The target is the tail assembly chaperone from Oceanicaulis, or possibly one domain of it.

Target sequence: MRLNLKTQKRGVFKELDFPAVAEGKGKDRRLPVFRLSRPTTASYRAAWAQARRAVPGRDEGESEDEYIERLRETLAAYGADMPEGRLDLQDRLEGALEAIALTAHAAALLIDWSGFVDEETQEALEPTLPAIRAAMRDPYVAARFESWASSVVGPMVQEGNG

Starting minibinder sequence: GFVTSAQRKAAAAQHFQVEDEYYDRFNNGELSDEVSDEVEDLLDEAKPLFDERYRLAGDGDSTAEEQQETLAALLDVIEQIRQILAAN

The predicted pose of the binder on its target:
Amino acid sequence: MRLNLKTQKRGVFKELDFPAVAEGKGKDRRLPVFRLSRPTTASYRAAWAQARRAVPGRDEGESEDEYIERLRETLAAYGADMPEGRLDLQDRLEGALEAIALTAHAAALLIDWSGFVDEETQEALEPTLPAIRAAMRDPYVAARFESWASSVVGPMVQEGNG
Amino acid sequence: GFVTSAQRKAAAAQHFQVEDEYYDRFNNGELSDEVSDEVEDLLDEAKPLFDERYRLAGDGDSTAEEQQETLAALLDVIEQIRQILAAN
């Protein structure tokens, strides 16, 4: 029996470009691109599980203000912000969880990228977790990734979210 | 009322559909320089509206009116692009 002992690399399923954040116009445009493996129900659920572990529940005896302050520190470590204002805390928290889950999902699927540079050095960035978090802070990048990933996995993932 | 997550996602899907159609036709040489410049100017207008809509969704002090007005402005720009592409 012949066995292949080499680690099999997941193939690129999608090259997702981000035209609205590209430098230049027309034919001179240099597209930022994610090279992504296939999203699945499993990768989606794993990203949400990671997001839920990142955001602890309120401690016994902790005031809401104390909990919000502790959450800000935790969310900042994942490159996310707690929404401001007087909306229901549960709704604000669900938004922050979604942001963390999207970033975790992108990081899990990302094989490579091109067209991302350090603003100060102008050197090409490697797709390290801090760099991926920075890219996903852009609402267009995050929404374009989410829209694509959802189109591949389908509506059943949204119902299974939880 | 307030803009829902479903409404935001539907608007984003329409935006990306129009953007994808434009760049496909542009890359295939189907559009004049004048049409391409007009569409790209509208896409440049759409981006800050997209960002503002996202900012308002995360702003606990934003009003339902502010959220609806920004979404409507974005959808209006997207519809203008759609009409230009349909006419050309």

All structures and outcomes here are computed predictions, and none has been confirmed by experiment.

## Trial 1: Positions 9, 40 and 59

Binder K9, in helix 1, forms salt bridges with target E98 and E146. Binder E40, in helix 2, has no lasting contact, and loop residue D59 grazes target E84. Suppose we introduce K9→M, E40→I and D59→N. What happens to binding?

Result: Predicted binding falls sharply, and the variant cannot be placed reliably on the target. Methionine cannot pair with glutamates as lysine does, a plausible cause, but the mutations cannot be judged separately. The starting design remains the running best.

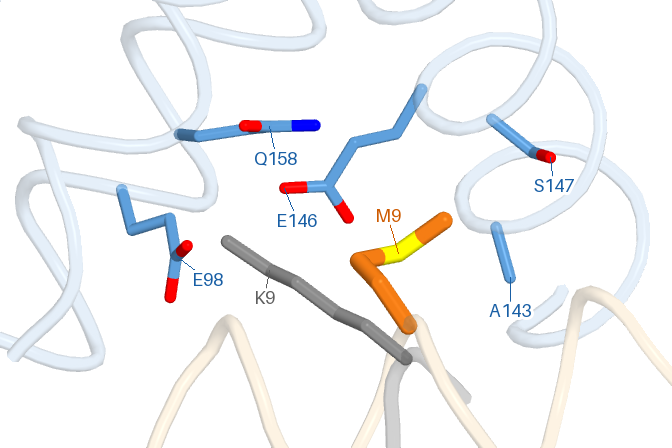
K9→M near target E98 and E146, with the old side chain gray, the new one orange and target residues blue. Dashes in these pictures mark polar contacts in a single prediction; the text goes by what most predictions agree on, which may be fewer bonds.

## Trial 2: Positions 19, 40 and 51

Binder E19, in helix 1, rests against target P19 and Y140, hydrogen-bonds to Y140 and pairs with R144. Binder D51, in helix 2, sits near the like-charged target D138. Is there any binding penalty from E19→D, E40→M and D51→E?

Result: Yes, a large predicted penalty, with no dependable binding arrangement. The shorter aspartate may fall short of E19's partners, though either of the other mutations could contribute.

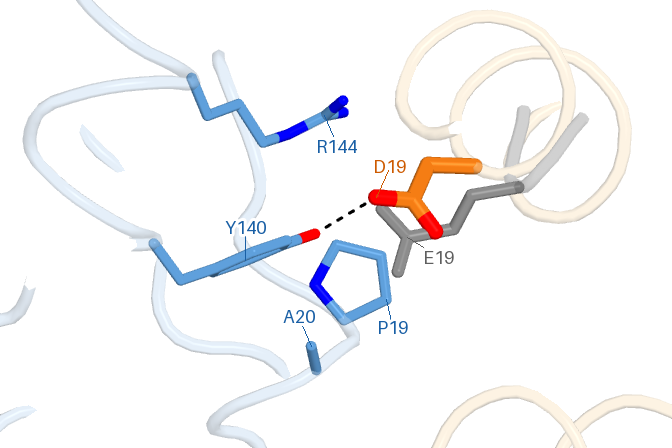
E19→D with target P19, Y140 and R144.

## Trial 3: Positions 9, 16 and 54

Binder F16, in helix 1, lies against target Y140, A143, R144 and S147, while Y54, in helix 2, covers target P139. Do K9→R, F16→L and Y54→R compromise binding relative to the running best?

Result: Yes, severely in the prediction, which yields no trustworthy complex. Removing both aromatic rings may cost too much packing, but no single mutation can be blamed.

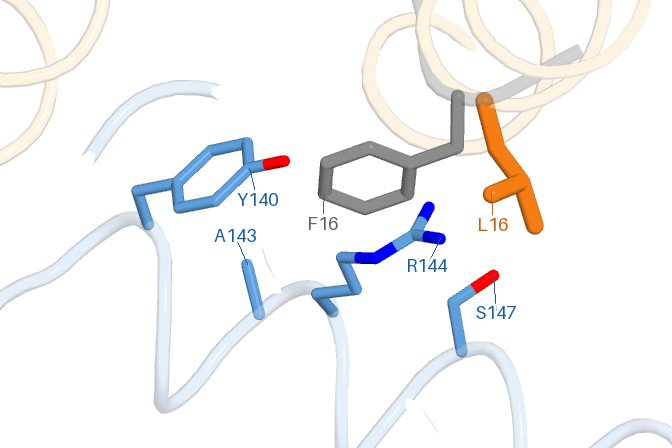
F16→L, laid onto the earlier design's pose, with target Y140, A143, R144 and S147.

## Trial 4: Position 19

Return to binder E19, with its hydrogen bond to target Y140 and salt bridge to R144. Is the E19→M variant worse at binding than the running best?

Result: Yes, it is predicted to be worse. Methionine nestles against target P19, A20 and Y140 but loses the polar interactions. Elsewhere, binder D51 gains contact with target P139, while K9 loses its salt bridges. Packing alone apparently cannot replace the glutamate.

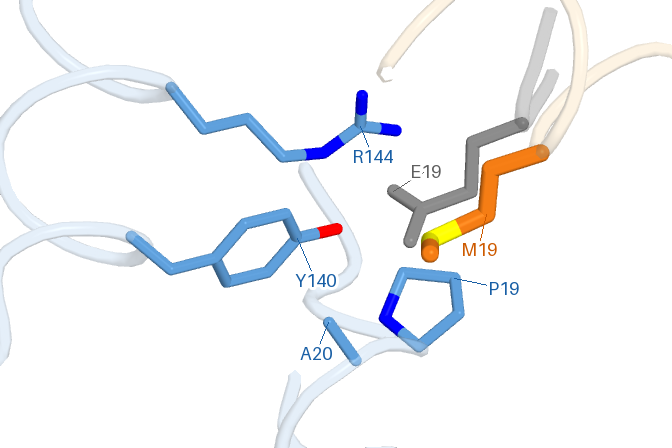
E19→M with target P19, A20, Y140 and R144.

## Trial 5: Position 61

Binder loop residue D61 only brushes target E84, G85 and R86. What happens to binding with D61→E?

Result: Predicted binding stays about the same. The glutamate keeps the charge and just reaches target R86, suggesting that length matters little at this edge. The starting design still stands.

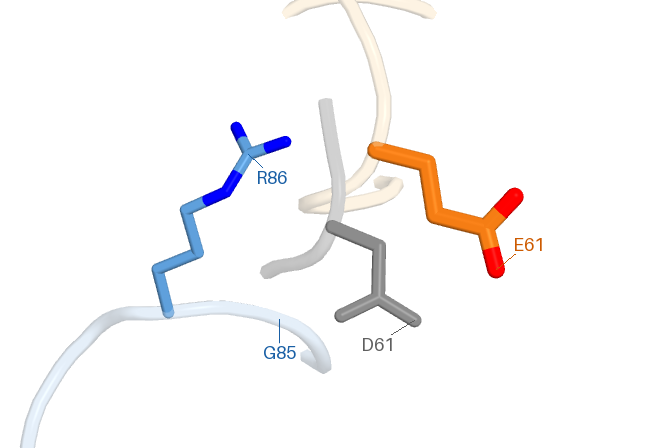
D61→E with target G85 and R86.

## Trial 6: Position 27

Binder N27, in helix 1, has no consistent contact with the target. Is there any penalty from N27→D?

Result: None; predicted binding improves, and this variant becomes the running best. The contacts do not explain why: D27 has no stable partner here, and binder K9 loses its packing against target E146. Attraction to the target's basic loop around R29 is one possibility.

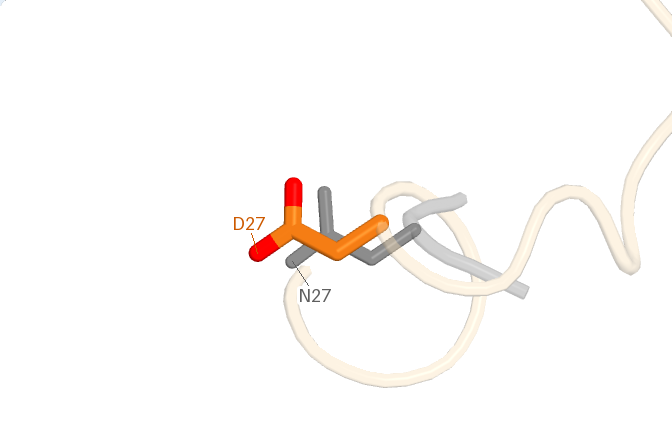
N27→D, with no target residue close enough to be drawn.

## Trial 7: Position 13

Binder A13, in helix 1, makes glancing contact with target S147. Does A13→N compromise binding relative to the running best?

Result: No, it is a predicted improvement, and N13 joins D27 in the running best. Asparagine hydrogen-bonds to target S147, which alanine's methyl group cannot do. That bond likely explains the gain, which comes even though binder E19 slips away from target P19.

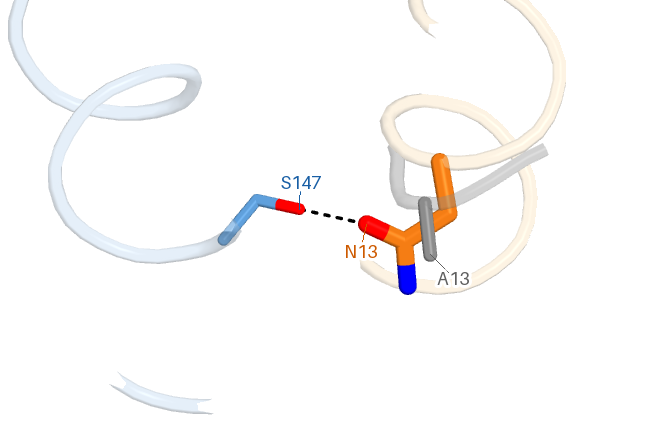
A13→N with target S147.

## Trial 8: Position 2

Binder F2, in the N-terminal loop, leans on target R86. Is the F2→Y variant worse at binding than the running best?

Result: No, it is about equivalent in the prediction, and F2 stays. Tyrosine holds no regular contact, while binder E19 regains target P19. The contact with R86 therefore seems to contribute little.

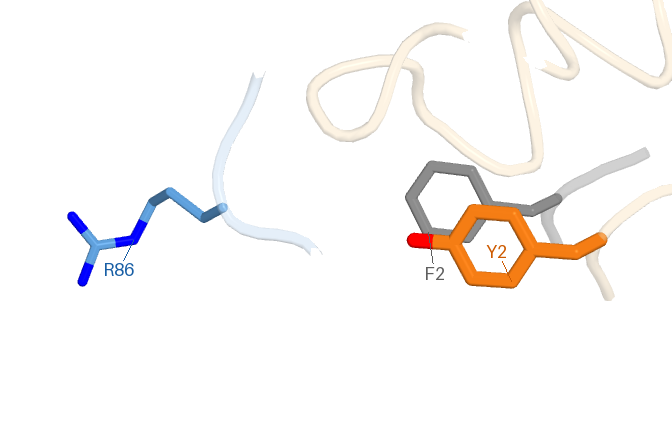
F2→Y with target R86.

## Trial 9: Position 20

Binder D20, in helix 1, forms a salt bridge with target R144. Suppose we reverse its charge with D20→K. What happens to binding?

Result: Predicted binding decreases, so D20 stays. Lysine finds no partner, and binder E19 also loses its bridge to R144. A new hydrogen bond from binder E40 to the backbone of target G26 does not compensate. The likely problem is a positive charge facing an arginine.

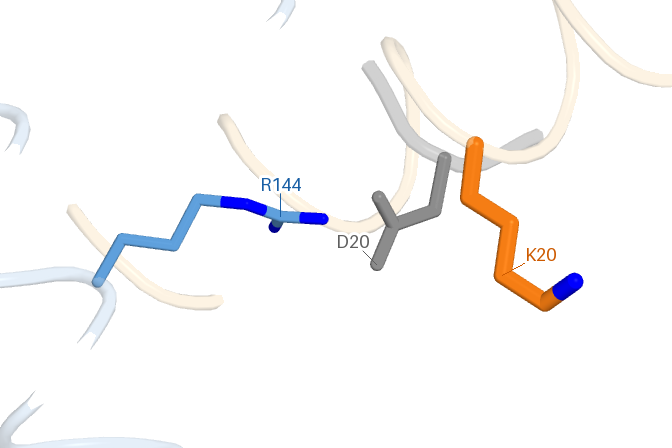
D20→K with target R144.

## Trial 10: Position 26

Binder F26, in helix 1, presses against target loop residues G26 and K27. Is there any penalty from F26→Q?

Result: Yes, a large predicted one, and the mutation is dropped. Glutamine fails to hold the loop, and a salt bridge that binder D27 has by now formed with target R29 disappears. A nonpolar side chain probably suits the exposed glycine and the lysine's hydrocarbon stem better than an amide does.

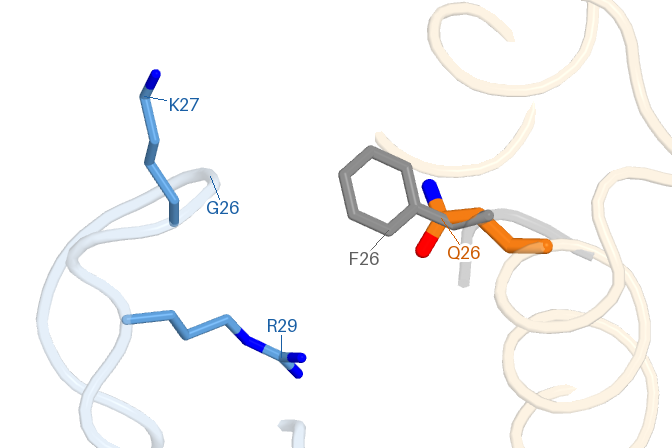
F26→Q with target G26, K27 and R29.

## Trial 11: Positions 16, 20 and 40

Binder F16 sits against target Y140, A143, R144 and S147, D20 pairs with R144, and E40 now skims target K25 and G26. Do F16→W, D20→S and E40→L compromise binding relative to the running best?

Result: Yes, predicted binding is far weaker, and no convincing complex emerges. Tryptophan may crowd the site, serine cannot form the salt bridge, and leucine removes an acid beside a basic loop. Their shares of the loss are unknown.

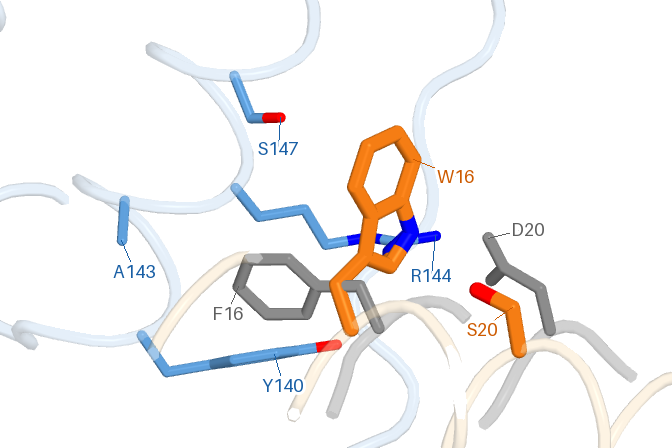
F16→W and D20→S with target Y140, A143, R144 and S147.

## Trial 12: Position 5

Binder S5, early in helix 1, has no persistent target contact. Is the S5→Q variant worse at binding than the running best?

Result: No, the two are predicted to be roughly equivalent, and S5 stays. Glutamine just reaches target E98, apparently too lightly to matter.

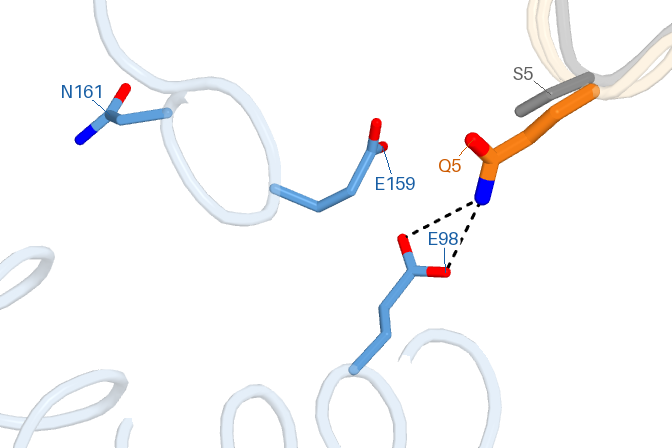
S5→Q with target E98, E159 and N161.

## Trial 13: Positions 15, 26 and 74

Binder F26 rests on target G26 and K27, while H15 in helix 1 and L74 in helix 3 have no regular target contacts. What happens to binding with H15→Q, F26→L and L74→H?

Result: Predicted binding increases, and all three enter the running best. L26 preserves the loop packing, Q15 grazes target A20 and Y140, and H74 stays out of the interface. Binder E40 gains a hydrogen bond to the target G26 backbone, while E19 loses its bridge to target R144.

No one mutation can take the credit. Still, leucine keeps contacts that glutamine lost, suggesting that position 26 needs nonpolar bulk but not necessarily a ring.

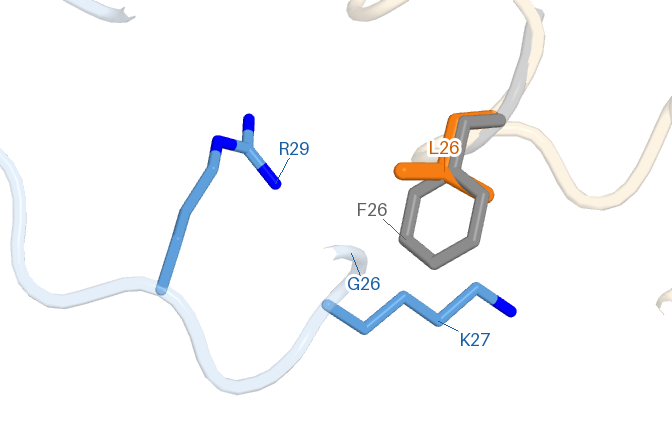
F26→L with target G26, K27 and R29.

## Trial 14: Position 47

Binder K47, in helix 2, lies along target A20 and Y140 and forms a salt bridge with D138. Is there any penalty from K47→E?

Result: Yes, a heavy predicted penalty, so K47 stays. Glutamate retains only a faint contact with target A20. Farther off, binder L26 and D27 lose their hold on the target loop. Repulsion from target D138 may shift the whole binder.

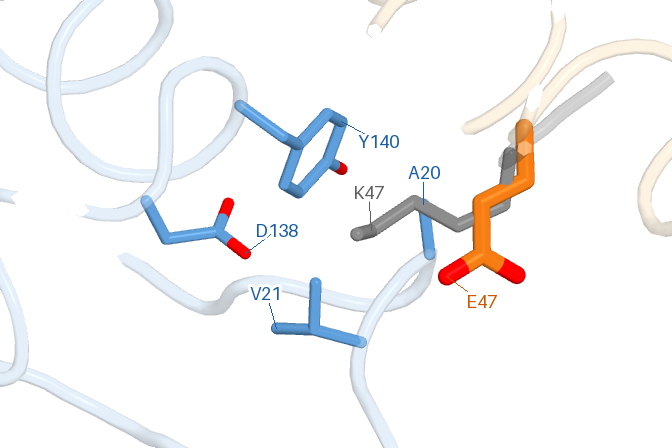
K47→E with target A20, V21, D138 and Y140.

## Trial 15: Position 51

Binder D51 still sits close to the negative charge of target D138. Does D51→N compromise binding relative to the running best?

Result: No, it about matches it in the prediction, and D51 stays. Asparagine removes the like-charge pairing and brushes target P139, but binder K47 loses its contacts with target D138 and Y140. These effects may cancel.

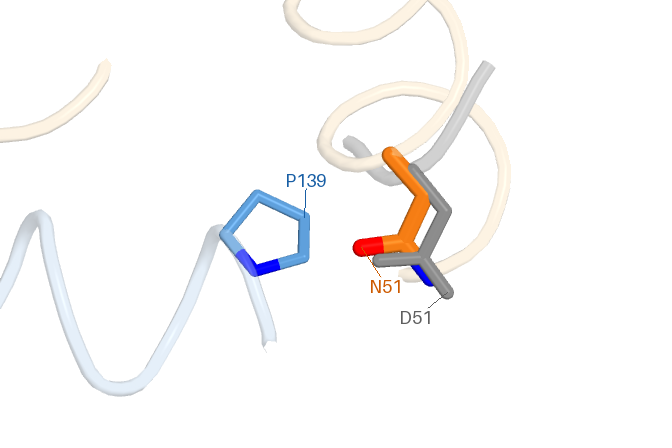
D51→N with target P139.

## What this target wants from a binder

The overall best comes from trial 13 and carries A13→N, H15→Q, F26→L, N27→D and L74→H. It is predicted to bind far better than the starting design, with a confidently modelled interface.

Final sequence: GFVTSAQRKAAANQQFQVEDEYYDRLDNGELSDEVSDEVEDLLDEAKPLFDERYRLAGDGDSTAEEQQETLAAHLDVIEQIRQILAAN

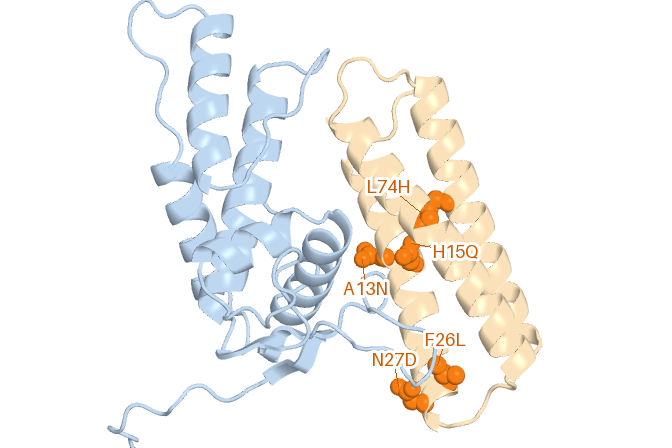
The final complex, with the target pale blue, the binder pale orange and side chains that differ from the start as orange spheres.

The predictions favor an aromatic core: binder F16, F50 and Y54 cover the target helix around P139, Y140 and A143, though none was mutated alone. Around that core, they favor matched polar groups. Binder K9 pairs with target E98 and E146, N13 hydrogen-bonds to target S147, E19 to target Y140, and D20 pairs with target R144. Binder K47 supplies a long, positive side chain beside target Y140 and D138.

At the target loop from K25 to R29, the predictions favor nonpolar packing flanked by acids. Binder L26 and Y23 supply the packing, D27 pairs with target R29, D44 pairs with target K25, and E40 hydrogen-bonds to the target G26 backbone.

They disfavor charge reversal at binder positions 20 and 47, glutamine at 26 and methionine at 19. The mild substitutions tried at binder positions 2, 5, 51 and 61 make little predicted difference.